# Shaping an antibody interface on a cyanobacterial nucleotidyltransferase

The surface covered by this antibody Fv is a patch of helices and adjoining loops on a nucleotidyltransferase from Cyanophyceae. All structures and binding outcomes here are computed, and none has been measured.

Target: MATNRDAEAILDIVDAAQQIQRAVRALTLEAFQSDREKQAAVLYFYIIIGEATKRVSTELRSQFPDIPWRDMAGLRDIAAHQYDRVDLETIWIITQTSIPDLLTRLEPLLEPPEESQ

Starting Fv: VH: EVKLQESGPGLVAPSQSLSITCTVSGFSLLDYAVNWVRQPPGKGLEWLGMITRMSLKSYNSALKSRLSISKDNSKSQVFLKMNSLQTDDTARYYCARDLSRGEYFGLDYWGQGTSVTVSS VL: DIELTQSPASLAVSLGQRATISCRASKSVLFNGYEQLFWYQQKPGQPPKLLIYLASNRASGVPDRFWGSGSGTDFTLNIHPVEEEDAATYYCQHGDETVYTFGAGTKLEIK

This is the structural model for those sequences.
């Protein structure tokens, strides 16, 4: 991990992504569309992911280009600015496909550096 | 080899809709954002919008109400739709790839462009 | 949104001389340690071609006679020595995470 600040941001992102998965576990799309509490929780954690991504250094971002850093930062805007209608199907698709992939891509960033054990 | 190629209708009547397809090869739409840019005859470049790796979209604010961008990752295609065309929408329309996977906000590969004329 | 002002709108330069093209941004283009400013060359009938990225880095295959400089809000593209194939229109561009903006362009002619 490059810095303590980067490590904290990555942990916040991973925790929020895991909370999203927990919130939708065992739901169908129809159940999610009917459950305003689950919707609010998922959108809140997307805001956290977006804000935490903005704290990640450009140095770390350049080391891991496979991670979609710009998209992750943009998740805050989608979640925060859906005042009149949230596209719940799009949120659901991102949650089902992109969040598991993101967690896999973030896994190497959670391990300590080899030479500094 | 990175390549982008636009395909569009050529001639469109006023008030109708425009649909252009950008077919890409040599890279994945899961790894790079794609942008749309147009150029009226004899004039400069105007950015229209983009679609990111996770399919987030942003648009030129002056045109946002008329634009829709989408993609099909499995077909390596990006789509531009513009509604309510007028004669001043006559331009060459380009798709172009982001230089990086999200940290540099420039365009390294461009298609040849497709000419669209809006005329009665 | 950032506005980009290019000057001059056109210029004519003799072979072997220096061409200098200016791009001024209404706000700083610095983002996460990088000057998010780009230069493109467009010859008639062709798409734009990336010349300079992040203010001062030459894109692949671009000759050493092209170079960019500047920071914050004031940027230049320099061409020296100017050659016949450099006759083109040059655009600066800025981008951020959601919006890209082009300058109006500068037409370079060879006298």
């Amino acid at each position: 991990m490059a810095t303590n600040r980067d490590a904290e941001a990555i942990l916040d992102i991973v925790d929020a992504a895991q909370q999203i998965q927990r919130a939708v576990r065992a739901l169908t799309l129809e159940a999610f569309q009917s459950d305003r509490e689950k919707q609010a929780a998922v959108l809140y954690f997307y805001i956290i992911i977006g804000e935490a991504t903005k704290r990640v250094s450009t140095e770390l971002r350049s080391q891991f280009p496979d991670i979609p850093w710009r998209d992750m930062a943009g998740l805050r805007d989608i979640a925060a600015h859906q005042y009149d209608r949230v596209d719940l199907e799009t949120i659901w698709i991102i949650t089902q496909t992109s969040i598991p992939d993101l967690l896999t891509r973030l896994e190497p960033l959670l391990e300590p550096p080899e030479e500094s054990q | 080899e990175v390549k982008l190629q636009e395909s569009g209708p050529g001639l469109v009547a006023p008030s109708q809709s425009l649909s252009i397809t950008c077919t890409v090869s040599g890279f994945s739409l899961l790894d790079y954002a794609v942008n749309w840019v147009r150029q009226p005859p004899g004039k400069g470049l105007e950015w229209l919008g983009m679609i990111t790796r996770m399919s987030l979209k942003s648009y030129n604010s002056a045109l946002k109400s008329r634009l829709s961008i989408s993609k099909d990752n499995s077909k390596s295609q990006v789509f531009l739709k513009m509604n309510s065309l007028q004669t001043d929408d006559t331009a060459r329309y380009y798709c172009a790839r982001d230089l990086s996977r999200g940290e540099y906000f420039g365009l390294d590969y461009w298609g040849q462009g497709t000419s669209v004329t809006v005329s009665s | 949104d950032i506005e980009l002002t290019q000057s001059p709108a056109s210029l004519a330069v003799s072979l072997g001389q220096r061409a200098t093209i200016s791009c001024r941004a209404s706000k700083s283009v610095l983002f996460n340690g990088y000057e998010q400013l780009f230069w493109y060359q467009q010859k008639p009938g062709q798409p734009p071609k990336l010349l300079i990225y992040l203010a001062s880095n030459r894109a692949s295959g671009v000759p050493d006679r092209f170079w960019g400089s500047g920071s914050g809000t004031d940027f230049t593209l320099n061409i020296h020595p100017v050659e016949e194939e450099d006759a083109a229109t040059y655009y600066c561009q800025h981008g951020d995470e959601t919006v890209y903006t082009f300058g109006a362009g500068t037409k370079l002619e060879i006298k």

Numbering runs sequentially along each chain. Binder residues are marked heavy or light, and unmarked residues belong to the target. Initially, CDR-H2 lies along the stretch from D66 to I78, while CDR-H3 and CDR-L3 meet at R70. Each variant is built on and compared with the reference, the best design so far.

## 1. Heavy R53M

Heavy R53, in CDR-H2, rests on P68 and hydrogen-bonds to the D66 backbone, close to the positive R105. The methionine variant is predicted to outperform the starting design and becomes the reference.

Methionine keeps the P68 contact and gives up the hydrogen bond, while heavy T52 gains packing on D71 and heavy R101 on D66. Relief of charge repulsion may explain the gain, although heavy R101 now lies near R105 itself.

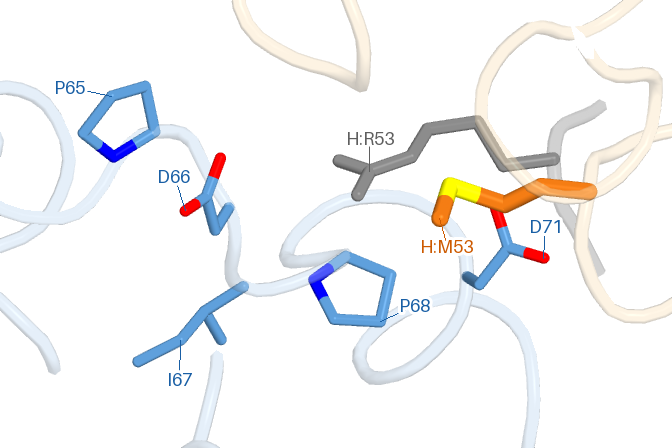
Heavy R53M near D66, P68 and D71, with the old side chain gray, the new one orange and target residues blue. In every panel, a dashed line is a polar contact in that particular model; only those that persist from model to model count as bonds in the text.

## 2. Heavy G102Y

Heavy G102, in CDR-H3, only grazes R70. Placed in the reference, tyrosine shifts predicted binding unfavorably.

The ring merely brushes P65. R70 loses its salt bridge with heavy D98 and its hydrogen bond with light Y100, and heavy R101 stops packing on D66. Glycine's small size or flexibility probably helps the loop settle around R70.

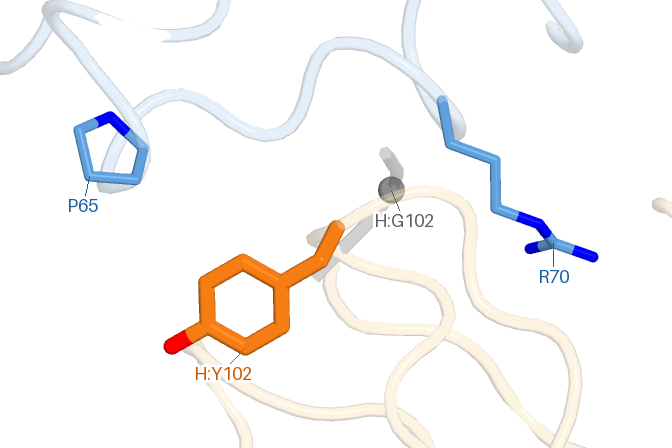
Heavy G102Y with P65 and R70.

## 3. Heavy L30T

Heavy L30, in CDR-H1, has no lasting contact with the target. Threonine brings essentially no change in predicted binding, and the reference stands.

The new residue hydrogen-bonds to R105 through its backbone. Such a bond may do little more than replace one made with water.

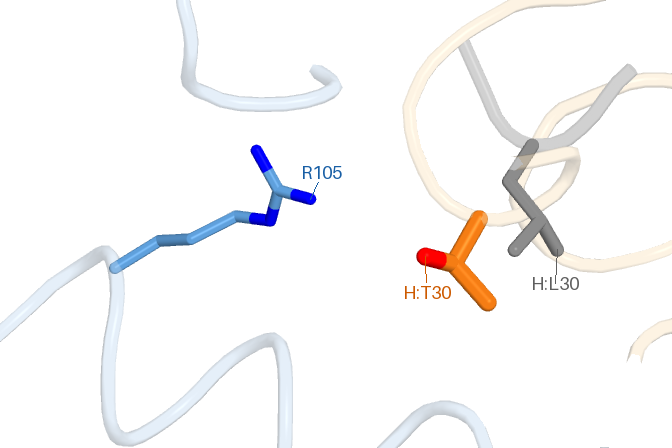
Heavy L30T with R105.

## 4. Heavy L56Q

Heavy L56, in CDR-H2, lies against D71, G74 and I78. The glutamine variant is predicted to underperform the reference by a wide margin.

The complex cannot be modelled reliably, so the new contacts are unknown. Glycine leaves an open spot on a helix, and leucine probably covers this one and the neighboring I78 better than a polar amide can.

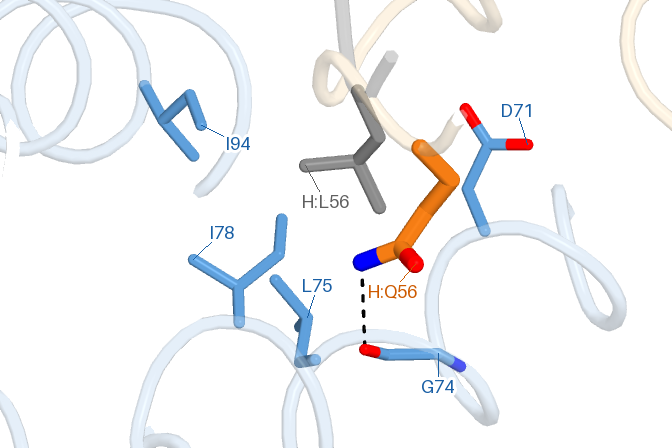
Heavy L56Q with D71, G74, L75, I78 and I94.

## 5. Light E97T

Light E97, in CDR-L3, packs against R70. Threonine here is expected to weaken binding relative to the reference.

It hydrogen-bonds to D77 instead. Light Y100 gains packing on R70, heavy L56 trades G74 for I94, and light N32 leaves T58. The longer, negative glutamate plausibly suits the arginine better.

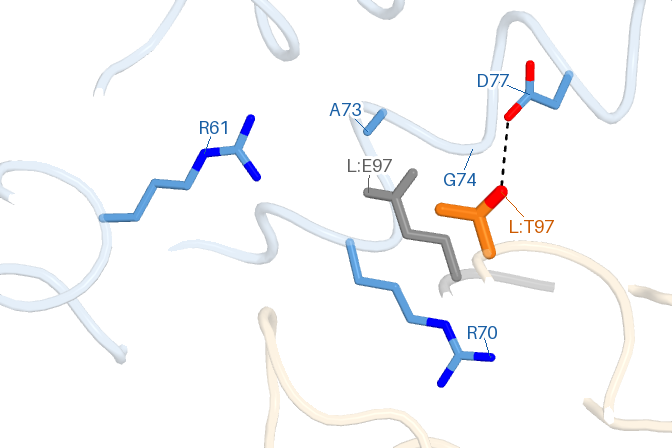
Light E97T with R70, G74 and D77.

## 6. Heavy L56R

Arginine replaces the heavy-chain leucine that covers D71, G74 and I78. The computed result is a regression from the reference.

It forms a salt bridge with D71, hydrogen-bonds to the G74 backbone and packs on G74 and L75, while heavy K57 reaches T90. However, the I78 contact disappears, along with the bonds from heavy D98 and light Y100 to R70 and the light N32 contact with T58. The new polar bonds apparently cannot repay the loss of leucine's fit.

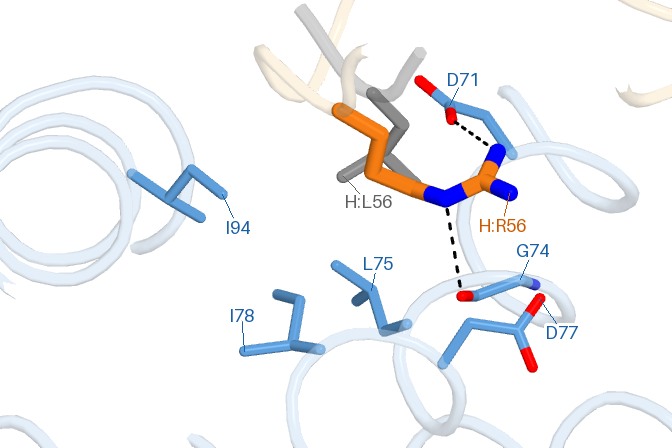
Heavy L56R with D71, G74, L75 and I78.

## 7. Heavy M54N/S55F/S100D

Heavy M54 packs on D71 and S98 and hydrogen-bonds to D71 through its backbone. Heavy S55 skims D71 and T90, and heavy S100 makes no persistent contact. The triple variant is predicted to fall far short of the reference.

No dependable binding arrangement emerges. A shortened side chain, a bulky ring and a new charge arrive together, so this variant alone cannot apportion the loss.

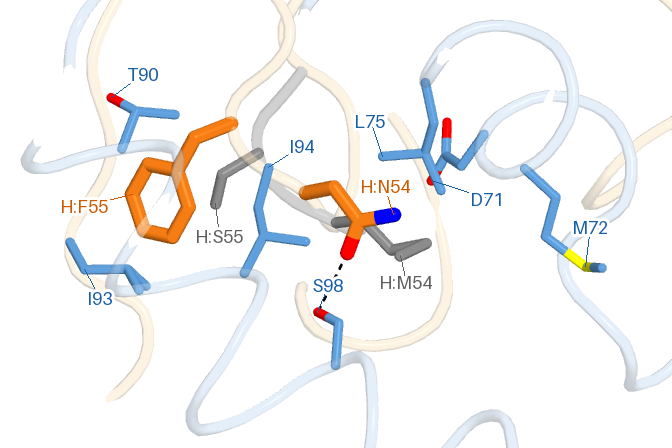
Heavy M54N/S55F with D71, L75, T90, I93 and S98.

## 8. Heavy A33Q/D98E and light N32Q

Heavy A33 lies at the edge of R70, heavy D98 forms a salt bridge with that arginine, and light N32 rests on T58. Introduced together, the mutations lower predicted binding.

The modelled placement is too uncertain to assign contacts. All three side chains grow longer, which could crowd the interface, but no single mutation can be blamed.

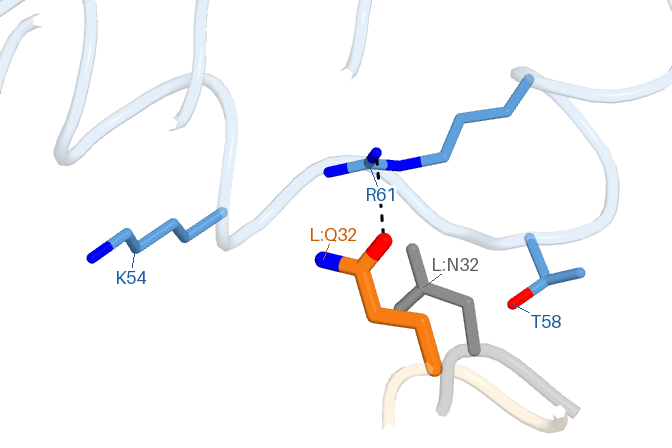
Light N32Q with K54, T58 and R61.

## 9. Heavy M54N

Heavy M54, which lies on D71 and S98, now changes alone. The prediction is a large step back from the reference.

Again the Fv finds no reliable placement. Short, polar asparagine probably cannot fill the space that methionine occupies. This mutation could by itself account for variant 7, leaving the effects of heavy S55F and S100D unresolved.

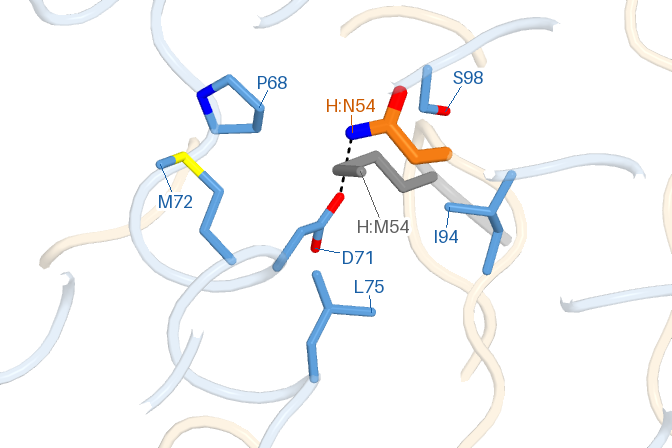
Heavy M54N with P68, D71, L75 and S98.

## 10. Heavy E103R

In the reference, heavy E103 of CDR-H3 forms a salt bridge with R61. The arginine variant is expected to perform far worse.

There is no trustworthy model of its contacts, but reversing the charge would plausibly turn attraction to R61 into repulsion.

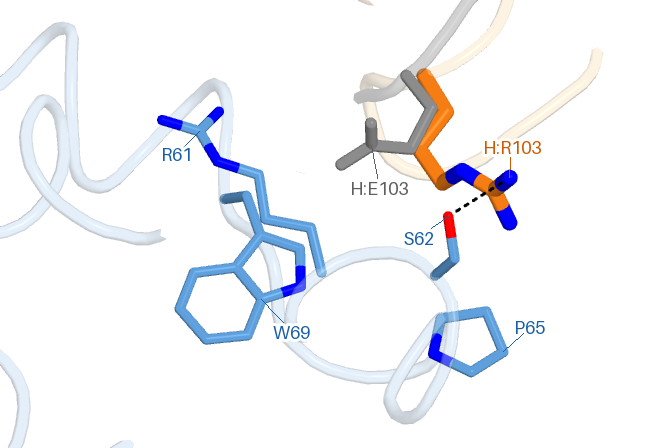
Heavy E103R with R61, S62, P65 and W69.

## 11. Heavy L30T/S55V/Y59W

Heavy L30 and Y59 make no consistent target contact, and heavy S55 just reaches D71 and T90. Together, the three mutations shift predicted binding favorably, and this variant becomes the reference.

Heavy T30 hydrogen-bonds to R105, heavy V55 packs on I93 and heavy W59 on R85. Backbone hydrogen bonds appear from heavy M54 to S98 and from heavy L67 to R85, while light N32 leaves T58. Since heavy L30T was neutral alone, the added nonpolar packing is a likely explanation, though neither of the other mutations is isolated.

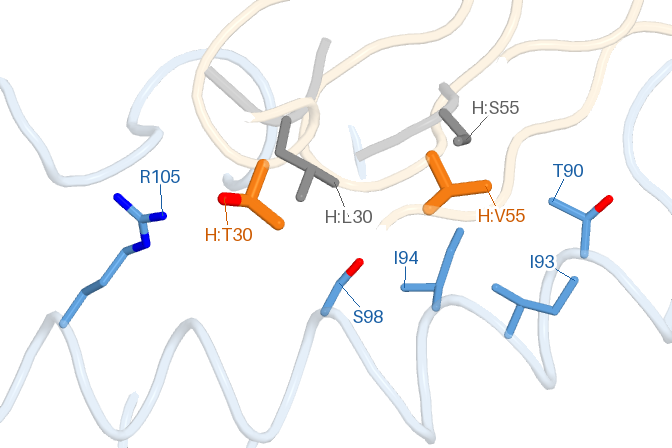
Heavy S55V/L30T with T90, I93, I94 and R105.

## 12. Heavy L56Q

Glutamine is tried in the new reference, where heavy L56 still covers D71, G74 and I78. The modelled outcome is a severe regression.

Glutamine keeps all three contacts and hydrogen-bonds to the D71 backbone, and light N32 regains T58. Yet heavy V55 loses I93, heavy W59 loses R85, and heavy M54 loses its bond to S98. Touching the same residues is apparently not enough, and leucine's nonpolar shape may also position the surrounding loop.

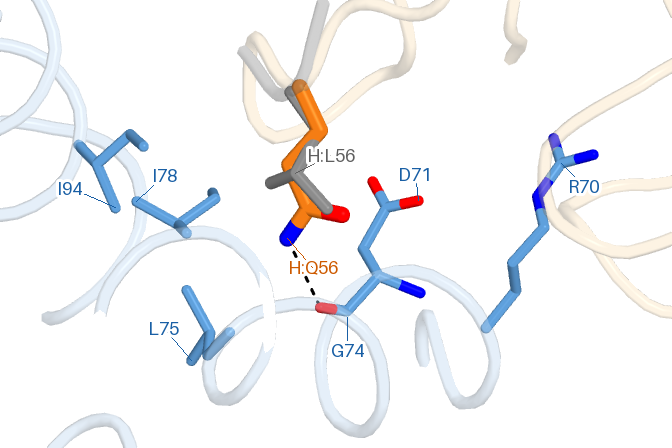
Heavy L56Q with D71, G74, L75 and I78.

## 13. Heavy V55R

Heavy V55 sits against I93. With arginine here, the design is predicted to underperform the reference.

Arginine also packs on I93, and heavy M50 gains contact with R70, but the heavy M54 backbone bond to S98 is lost. The new charge finds no partner, so compact valine probably suits this nonpolar spot better.

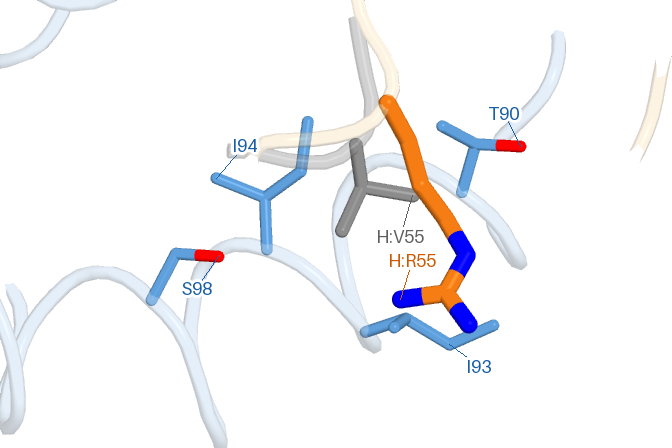
Heavy V55R with T90, I93, I94 and S98.

## 14. Light T98F

Light T98, in CDR-L3, has no stable contact with the target. Placed in the reference, phenylalanine strongly improves predicted binding and is carried forward.

The ring packs on R70 and G74, and light E97 gains a backbone hydrogen bond to R70, while heavy L67 loses its bond to R85. A flat aromatic group probably fits well over the exposed glycine and alongside the arginine.

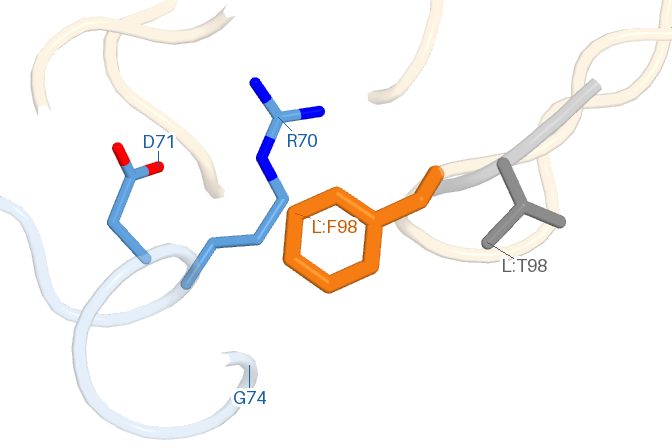
Light T98F with R70, D71 and G74.

## The resulting design

Variant 14 is the best overall, carrying heavy L30T/R53M/S55V/Y59W and light T98F. It is predicted to bind far better than the starting Fv, with a confidently modelled interface.

Final Fv: VH: EVKLQESGPGLVAPSQSLSITCTVSGFSLTDYAVNWVRQPPGKGLEWLGMITMMVLKSWNSALKSRLSISKDNSKSQVFLKMNSLQTDDTARYYCARDLSRGEYFGLDYWGQGTSVTVSS VL: DIELTQSPASLAVSLGQRATISCRASKSVLFNGYEQLFWYQQKPGQPPKLLIYLASNRASGVPDRFWGSGSGTDFTLNIHPVEEEDAATYYCQHGDEFVYTFGAGTKLEIK

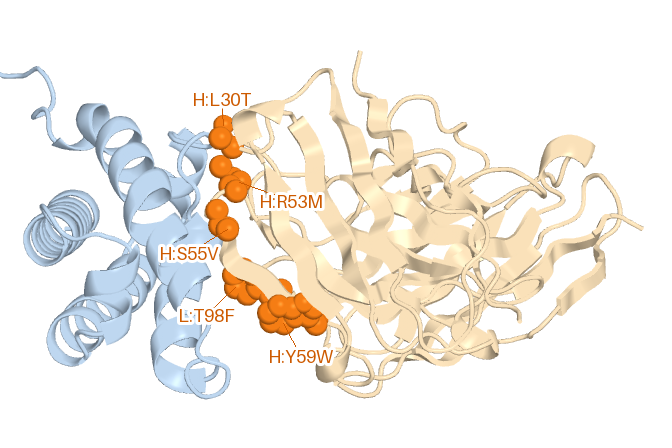
The final complex, with the target pale blue, the binder pale orange and side chains that differ from the start as orange spheres.

## What this target wants from a binder

The predictions favor nonpolar side chains along CDR-H2: methionine at heavy 53 against P68, methionine at heavy 54 across P68, D71, S98 and L102, valine at heavy 55 against I93, and leucine at heavy 56 over G74 and I78. Heavy T52 and the loop backbone supply hydrogen bonds to D71.

R70 is the other center of the interface. The favored arrangement surrounds it with a salt bridge from heavy D98, a hydrogen bond from light Y100, and packing from heavy F105, light E97 and an aromatic ring at light 98. At the margins, heavy D31 pairs with R105 and heavy R101 with D66. Heavy T30 seems optional, and the contribution of heavy W59 is uncertain because its R85 contact does not persist in the final model.

The predictions disfavor polar or charged replacements at heavy 54 and 56, arginine at heavy 53, 55 or 103, a bulky ring at heavy 102 and threonine at light 97. They favor close nonpolar packing that preserves the bonds to R70 over extra polar contacts that disturb it.